Designing an antibody Fv against antibiotic biosynthesis monooxygenase

Our target is an antibiotic biosynthesis monooxygenase from Pseudomonadota, with this sequence: MIAVIATITLREHSRDAFLQRMKQLVPLVLEEEGCIEYGPYIDIDAPAGKFDQDANSVIMIERWESEAHLQAHSVAAHMQAYRQDVACWVVSVSLRVLEQA

We start from this antibody Fv, numbered sequentially along each chain: VH: EVQLQESGPSLVKPSQTLSLTCSVTGDSVTSRAWSWIRKFPGNKLEYMGYITRFGQTLYHPSLKSRISITRDTSKNQYYLQLNSVTTEDTATYYCASSQGRVWGAGTTVTVSS VL: DIVLTQSPATLSVTPGDSVSLSCRASQSISELLHWYQQKSHESPRLLIKYATTLLSGIPSRFSGSGSGTDFTLSINSVETEDFGMYFCQQAYQLPKTFGGGTKLEIK

Predicted complex (target, then binder):
Amino acid sequence: MIAVIATITLREHSRDAFLQRMKQLVPLVLEEEGCIEYGPYIDIDAPAGKFDQDANSVIMIERWESEAHLQAHSVAAHMQAYRQDVACWVVSVSLRVLEQA
Amino acid sequence: EVQLQESGPSLVKPSQTLSLTCSVTGDSVTSRAWSWIRKFPGNKLEYMGYITRFGQTLYHPSLKSRISITRDTSKNQYYLQLNSVTTEDTATYYCASSQGRVWGAGTTVTVSS
Amino acid sequence: DIVLTQSPATLSVTPGDSVSLSCRASQSISELLHWYQQKSHESPRLLIKYATTLLSGIPSRFSGSGSGTDFTLSINSVETEDFGMYFCQQAYQLPKTFGGGTKLEIK
């Protein structure tokens, strides 16, 4: 089992549109072989300065049975379609692939 | 080899609840997402919904108020419950893996008085 | 909901003919279209995933093409076991939807 944290940095004013497209993607990913957990998160509403916050980011929290399943996910057709559809909103993606300590 | 088999009544009266079972062999019911699809007279197929590996359910919007998909990991089965049926629910019901690679043989359910 | 329109509704052919079945989507679905075959008294069988990828065990006379809104299933030299119903299905967004089917029948 592996965990994935993807930090998606978005262009200003693009996050709502990105999240709408993500709502269509998530169910398709949850059907994939080896997908344990997959979903987008945004910062909670909290007092100024208490936590780091970025109004232009979305964090993906994922769990996969194996690195091989994650690799198959990365080339899946619905991922390719998603990347094309969101390209105009995404500035960068930072990906960390993690094992349990 | 993964195999799916539907079971349940072939006749249900209007206003009753249709309950079907899908028995999974050759794989765990928690290893992938599993779906229910039905085929109406006249060859129209409808994707009814599915249950994920987490036990989350996703339903066709037109059925959302009356459908339930559940599972029992100890029996390696998942279930369809469709409430308040009418004659328009007469169909052949299939269980399938959500990506369509494995299908059950189907069970025909008639809703009639 | 994404509507898939299949044409023709019925296609009558002689074994050995080559045929093309059309599926048109009401909006772009990229390449996220699947083709199923269903013969009498059988469950659907997945033939082609993602518009063009032939599943293992499916004869090479089957092929798929298209992207966006227009998709084609082609059968080169139809054999007697190919007669039956053919459905397209989109997996771009929920709810997943099927086309109305094309019946391939012997002339």
């Amino acid at each position: 089992m592996i965990a994935v944290i993807a930090t998606i940095t978005l262009r200003e004013h693009s996050r709502d549109a990105f999240l709408q497209r993500m709502k269509q993607l998530v169910p398709l990913v949850l059907e994939e072989e080896g997908c344990i957990e997959y979903g987008p998160y945004i910062d909670i509403d909290a007092p100024a300065g208490k936590f780091d916050q970025d109004a232009n980011s979305v964090i993906m929290i994922e769990r996969w049975e194996s690195e091989a399943h994650l690799q198959a996910h990365s080339v899946a057709a619905h991922m390719q379609a998603y990347r094309q559809d969101v390209a105009c909103w995404v500035v960068s993606v930072s990906l960390r692939v993690l094992e349990q300590a | 080899e993964v195999q799916l088999q539907e079971s349940g009544p072939s006749l249900v009266k209007p206003s009753q609840t249709l309950s079907l079972t899908c028995s999974v062999t050759g794989d765990s019911v928690t290893s992938r997402a599993w779906s229910w699809i039905r085929k109406f007279p006249g060859n129209k197929l409808e994707y009814m919904g599915y249950i994920t590996r987490f036990g989350q359910t996703l339903y066709h919007p037109s059925l959302k108020s009356r459908i339930s998909i559940t599972r029992d990991t100890s029996k390696n089965q998942y279930y369809l419950q469709l409430n308040s049926v009418t004659t328009e629910d007469t169909a052949t019901y299939y269980c399938a893996s959500s990506q369509g690679r494995v299908w059950g043989a189907g069970t025909t359910v008639t809703v009639s008085s | 909901d994404i509507v898939l329109t299949q044409s023709p509704a019925t296609l009558s052919v002689t074994p050995g003919d080559s045929v093309s079945l059309s599926c048109r989507a009401s909006q772009s679905i990229s390449e996220l279209l699947h083709w199923y075959q269903q013969k009498s008294h059988e469950s659907p069988r997945l033939l082609i995933k993602y518009a063009t990828t032939l599943l293992s065990g499916i004869p090479s006379r089957f092929s798929g093409s298209g992207s966006g809104t227009d998709f084609t299933l082609s059968i080169n030299s139809v054999e007697t076991e190919d007669f039956g119903m053919y459905f397209c299905q989109q997996a771009y967004q929920l709810p997943k939807t099927f086309g109305g089917g094309t019946k391939l029948e012997i002339k």

Every structure and binding change that follows is a computer prediction, not a measurement.

Round 1. Heavy-chain Arg53→Ile is predicted to be unfavorable for binding. In the starting design, this CDR-H2 arginine forms a salt bridge with target Glu65, and it rests against target Cys35 while hydrogen-bonding to its backbone. An isoleucine side chain can make neither polar interaction, so a purely hydrocarbon group may suit this spot poorly. That is an inference, since the variant cannot be placed reliably on the target. The starting design remains our baseline.

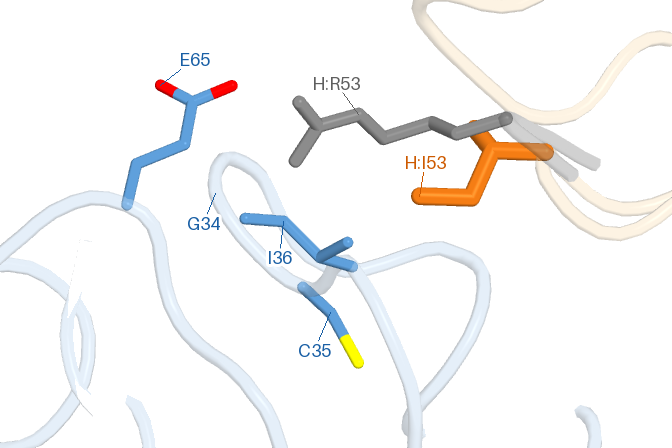
Heavy-chain Arg53→Ile, with the old side chain in gray, the new one in orange, and target Gly34, Cys35, Ile36 and Glu65 in blue. Here and below, any dashes link polar atoms that lie close in one sampled model; only those that persist from model to model count as bonds in the text.

Round 2. For the variant with heavy-chain Phe54→Lys and light-chain Ala91→Val, the predicted strength of binding grows. The CDR-H2 phenylalanine lies against target Ile36 and Glu37, and lysine keeps the Ile36 contact, plausibly through its hydrocarbon stem. In CDR-L3, alanine and valine alike only graze target Leu28. These contacts do not explain the gain, and we cannot credit either replacement alone. Both enter the baseline.

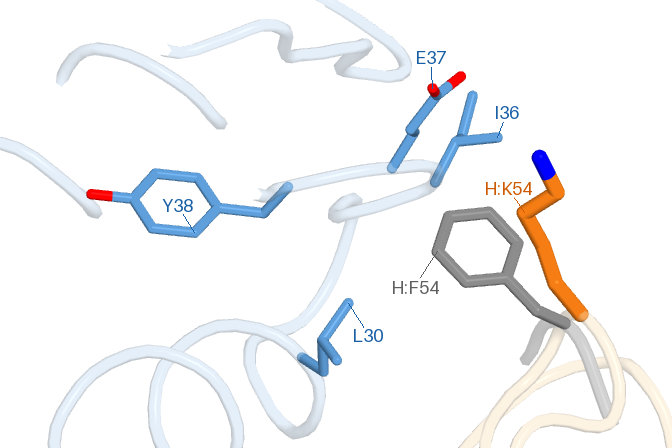
Heavy-chain Phe54→Lys, shown with target Leu30, Ile36, Glu37 and Tyr38.

Round 3. With heavy-chain Leu58→Lys and light-chain Leu94→Asn, the complex is predicted to be far looser than with the baseline. These leucines, from CDR-H2 and CDR-L3, converge on Pro27 in a target helix, and the light-chain one also makes a backbone hydrogen bond to target Gln24. The variant has no dependable bound structure, but charged and polar groups are probably poor company for the nonpolar proline ring. We keep both leucines.

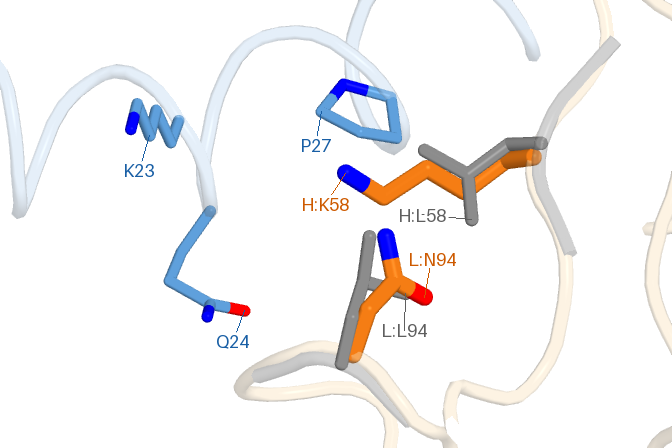
Light-chain Leu94→Asn and heavy-chain Leu58→Lys, laid onto the earlier design's pose, with target Lys23, Gln24 and Pro27.

Round 4. Heavy-chain Arg53→Ser together with light-chain Tyr92→Ala is computed to be strongly unfavorable for binding. In the baseline, the arginine pairs with target Glu65, while the CDR-L3 tyrosine hydrogen-bonds to target Asp85. Shortening both side chains presumably gives up polar contacts on separate parts of the target at once. How the variant would sit is uncertain, as is each replacement's share of the cost, and we take neither.

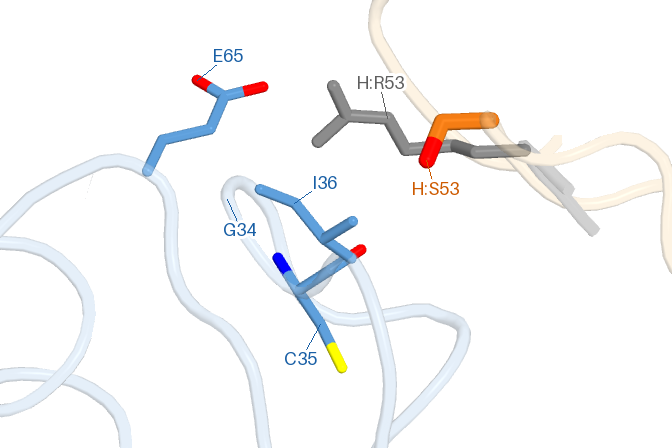
Heavy-chain Arg53→Ser, shown with target Gly34, Cys35, Ile36 and Glu65.

Round 5. For the heavy-chain Ala33→Ser variant, the modelled strength of binding shrinks sharply. This CDR-H1 alanine sits against target Glu31, the same glutamate that forms a salt bridge with light-chain Lys96. Serine adds only a hydroxyl, but in a snug space that group might crowd its neighbors or shed water without finding a partner. We have no trustworthy bound geometry to check either idea. Alanine stays.

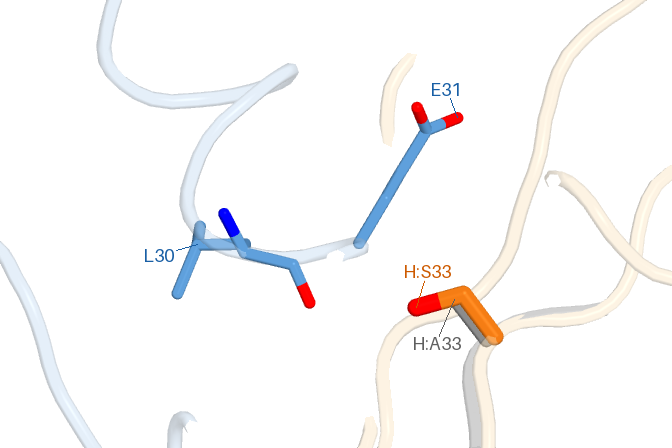
Heavy-chain Ala33→Ser, superimposed on the earlier design's pose, with target Leu30 and Glu31.

Round 6. The complex bearing light-chain Leu94→Met is expected to be tighter than the baseline complex. Methionine preserves the leucine's contact with target Pro27, although the backbone hydrogen bond to target Gln24 drops out. No added contact accounts for the improvement. Perhaps a flexible, unbranched side chain fits the proline ring more closely while keeping the patch nonpolar. We carry light-chain Met94 forward.

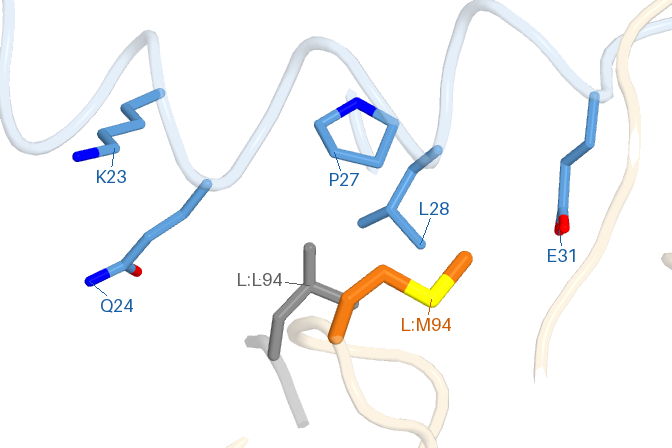
Light-chain Leu94→Met, shown with target Lys23, Gln24, Pro27, Leu28 and Glu31.

Round 7. Heavy-chain Arg53→Pro combined with light-chain Leu32→Tyr is predicted to be highly unfavorable for binding. The arginine leans on target Glu65 and pairs with its charge, and the CDR-L1 leucine nestles against target Ala77 and His78. Proline could distort CDR-H2 by restricting its backbone, and tyrosine could be too large for the leucine's place. With no convincing placement of the variant, both remain guesses. The baseline stands.

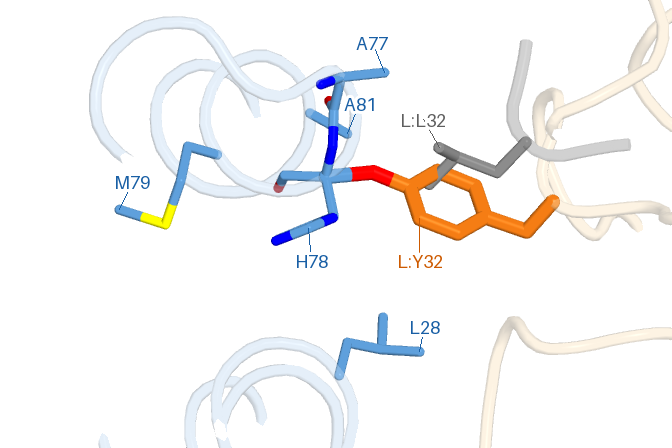
Light-chain Leu32→Tyr, shown with target Leu28, Ala77, His78, Met79 and Ala81.

Round 8. For the heavy-chain Ser98→Phe variant, the computed strength of binding falls steeply. This small CDR-H3 residue lies directly against target Glu31. A phenyl ring needs much more room and has no hydroxyl to offer a carboxylate. The variant's position on the target is unresolved, but crowding around the glutamate is a reasonable reading. We retain the serine.

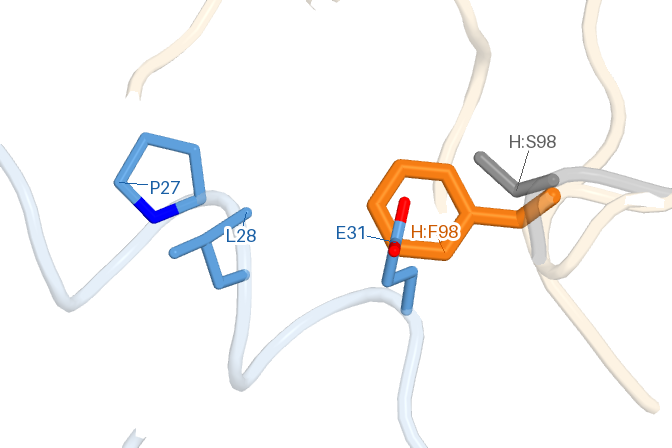
Heavy-chain Ser98→Phe, laid onto the earlier design's pose, with target Pro27, Leu28 and Glu31.

Round 9. With heavy-chain Lys54→Leu, the complex is predicted to be about as tight as with the baseline. In the current baseline's structure, lysine contacts target Ile36 and Glu37 and forms a salt bridge with the latter. Leucine touches the same residues without the charge. This suggests that the salt bridge adds little overall, or that nonpolar packing makes up for it. Lysine stays in the baseline.

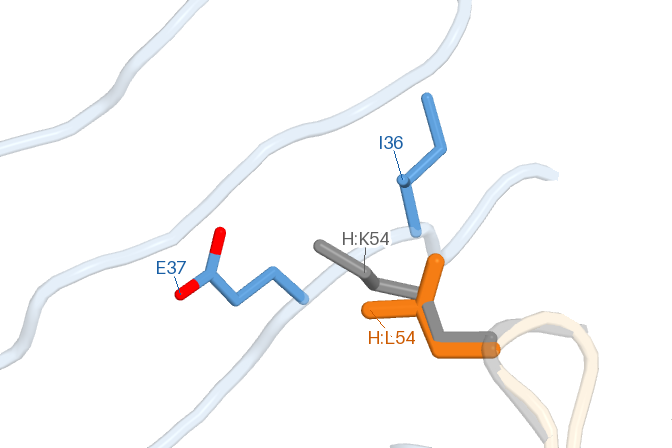
Heavy-chain Lys54→Leu, shown with target Ile36 and Glu37.

Round 10. Heavy-chain Gln99→Arg with light-chain Tyr92→Leu is modelled as very unfavorable for binding. In CDR-H3, arginine keeps the glutamine's contact with target Glu31 and extends to target Glu32, without a salt bridge to either. Leucine loses the tyrosine's hydrogen bond to target Asp85 and only brushes target Arg21, Gln24, Leu28 and Ala81. Hydrogen bonds appear elsewhere, from heavy-chain Tyr47 to target Glu31 and from light-chain Gln93 to target Gln24, but evidently do not compensate. Either replacement could be responsible, and both are dropped.

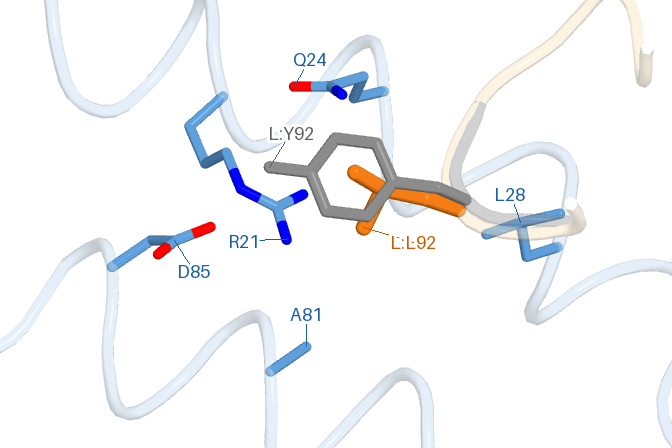
Light-chain Tyr92→Leu, shown with target Arg21, Gln24, Leu28, Ala81 and Asp85.

Round 11. For the heavy-chain Gln99→Ile variant, predicted binding weakens greatly. Both side chains lie against target Glu31, so the contacts alone do not tell us why. Isoleucine branches close to the backbone and lacks the glutamine's amide, and it may fit this acidic stretch less well than a flexible, neutral, polar residue does. Glutamine remains.

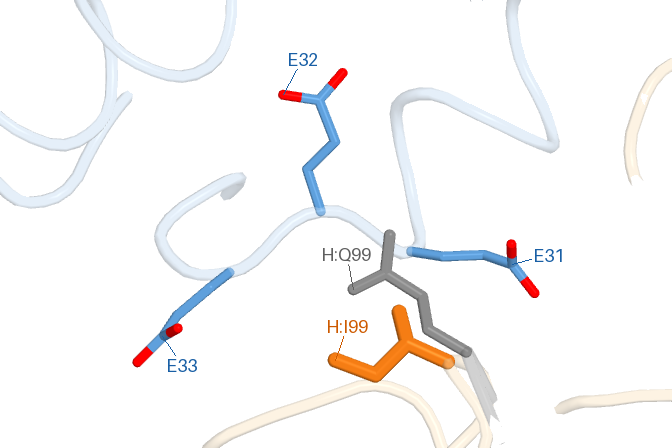
Heavy-chain Gln99→Ile, shown with target Glu31, Glu32 and Glu33.

Round 12. The complex bearing heavy-chain Arg53→Asn and light-chain Glu31→Asn is computed to be tighter than the baseline complex. Heavy-chain Asn53 gives up the salt bridge to target Glu65 and only skims that residue and target Gly34 and Cys35. In CDR-L1, light-chain Glu31 has no consistent target contact, while its replacement just reaches target Ala77. Heavy-chain Gln99 also loses its packing against target Glu31. The contacts leave the gain unexplained, though removing a negative charge may help against an acidic site. Both replacements join the baseline, and we learn that the Glu65 salt bridge is dispensable in this combination.

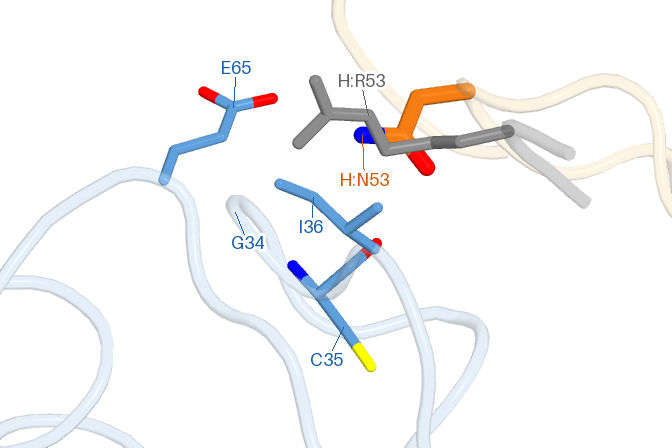
Heavy-chain Arg53→Asn, shown with target Gly34, Cys35, Ile36 and Glu65.

Round 13. Light-chain Leu32→Phe plus light-chain Tyr92→Leu is expected to be severely unfavorable for binding. In the baseline, Leu32 fits against target Ala77 and His78, while Tyr92 rests on target Arg21 and hydrogen-bonds to target Asp85. Phenylalanine may overfill the first site, and a leucine side chain cannot supply the hydrogen bond at the second. No reliable bound arrangement emerges, and we cannot separate the effects. Neither replacement is kept.

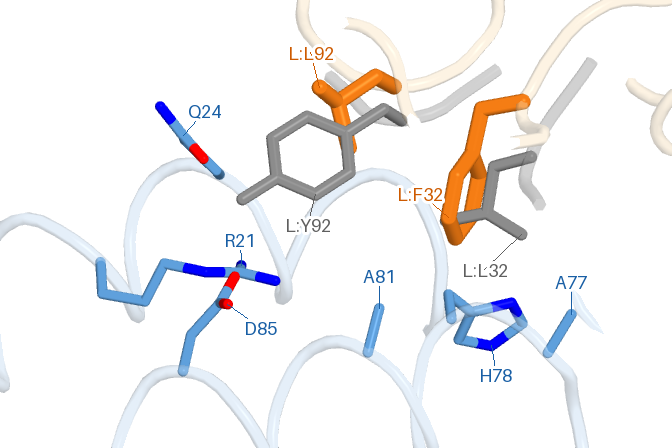
Light-chain Leu32→Phe and Tyr92→Leu, shown with target Arg21, Gln24, Ala77, His78, Ala81 and Asp85.

Round 14. For the heavy-chain Lys54→Met variant, the modelled strength of binding grows. Both residues lie against Ile36, on a strand of the target. Methionine is long and flexible like lysine but uncharged, which may suit that nonpolar neighbor. Since leucine makes little difference in round 9, on an earlier baseline, shape or context probably matters along with hydrophobicity. Heavy-chain Met54 becomes part of the baseline.

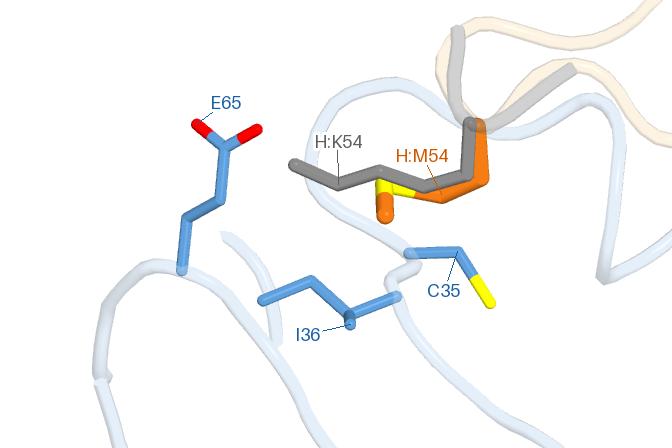
Heavy-chain Lys54→Met, shown with target Cys35, Ile36 and Glu65.

Round 15. With heavy-chain Met54→Arg, the complex is predicted to be looser than with the baseline. Arginine still reaches target Ile36, while elsewhere light-chain Gln93 loses its contact with target Gln24. Both lysine and arginine now trail methionine in the same setting, which supports the idea that a charged tip is a poorer match for the isoleucine. We hold on to methionine.

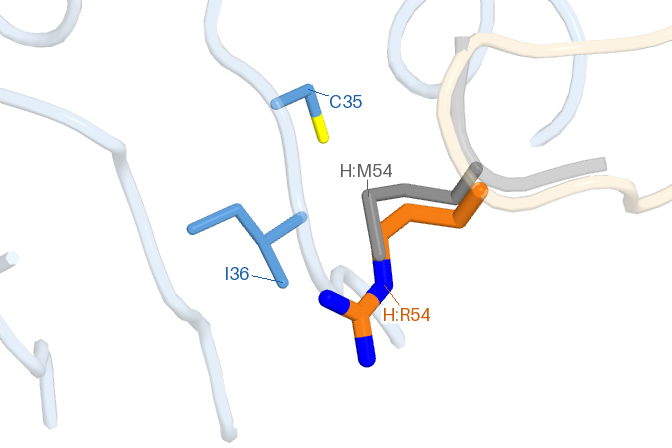
Heavy-chain Met54→Arg, shown with target Cys35 and Ile36.

Round 16. Heavy-chain Gln56→Ser alongside light-chain Ser30→Gly is computed to be strongly unfavorable for binding. The CDR-H2 glutamine lies against target Leu30, and the CDR-L1 serine lightly touches target Ala81. Neither shorter residue maintains a target contact. Heavy-chain Arg32 also stops packing against target Glu33, although light-chain Tyr92 gains a hydrogen bond to target Arg21. Lost packing plausibly outweighs that bond, but we cannot assign the cost to one replacement. The baseline is unchanged.

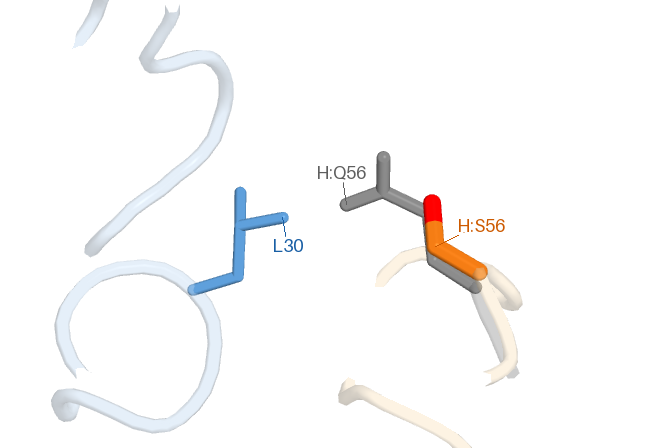
Heavy-chain Gln56→Ser, shown with target Leu30.

Round 17. For the heavy-chain Tyr50→Arg variant, the predicted strength of binding shrinks. This CDR-H2 tyrosine hydrogen-bonds to the backbone of target Pro27 and presses against both that proline and target Glu31. Arginine keeps the hydrogen bond and the glutamate contact, even adding a salt bridge there, but loses the packing on the proline. Again, heavy-chain Arg32 loses its packing on target Glu33, and light-chain Tyr92 gains a hydrogen bond to target Arg21. The aromatic ring's fit seems worth more than an extra charge pair, and tyrosine stays.

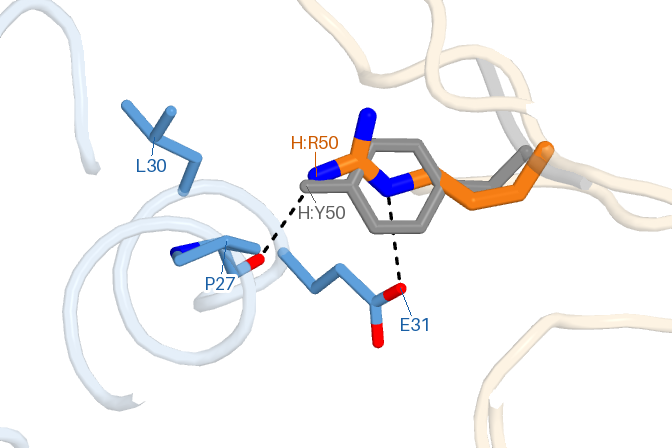
Heavy-chain Tyr50→Arg, shown with target Pro27, Leu30 and Glu31.

The best design overall is the one from round 14, predicted to bind far better than the start, with a confidently modelled interface. It carries heavy-chain Arg53→Asn and Phe54→Met, and light-chain Glu31→Asn, Ala91→Val and Leu94→Met.

Here is its sequence: VH: EVQLQESGPSLVKPSQTLSLTCSVTGDSVTSRAWSWIRKFPGNKLEYMGYITNMGQTLYHPSLKSRISITRDTSKNQYYLQLNSVTTEDTATYYCASSQGRVWGAGTTVTVSS VL: DIVLTQSPATLSVTPGDSVSLSCRASQSISNLLHWYQQKSHESPRLLIKYATTLLSGIPSRFSGSGSGTDFTLSINSVETEDFGMYFCQQVYQMPKTFGGGTKLEIK

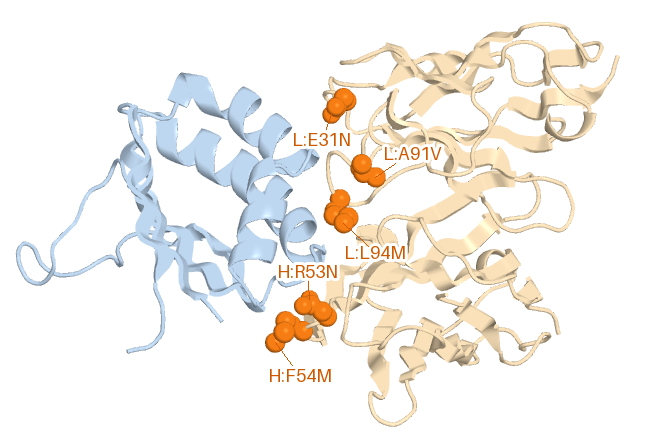
The whole final complex, with the target in pale blue, the binder in pale orange, and the side chains that differ from the start as orange spheres.

So what does this target want from a binder? The predictions favor a close fit around the helix bearing its Pro27, Leu30 and Glu31. Target Pro27 takes aromatic and nonpolar partners: heavy-chain Tyr50 and Leu58, and light-chain Met94. Target Glu31 takes a salt bridge from light-chain Lys96 and small neighbors in heavy-chain Ala33 and Ser98, the serine hydrogen-bonding to it in the final structure. Heavy-chain Thr52 and Gln56 cover target Leu30, and glutamine is preferred to isoleucine at heavy-chain position 99.

Beyond that helix, heavy-chain Arg32 pairs with target Glu33, the polar heavy-chain Asn53 hydrogen-bonds to the backbone of target Cys35, and the flexible, uncharged heavy-chain Met54 meets target Ile36. On the light chain, the predictions favor keeping Leu32 and Tyr50 against target Ala77, and Tyr92 bonded to target Asp85, although Leu32 and Tyr92 change only in paired replacements and this Tyr50 is untested.

The predictions argue against enlarging the small residues beside target Glu31, putting charged or polar side chains in place of those covering target Pro27, and trading good packing for an extra salt bridge.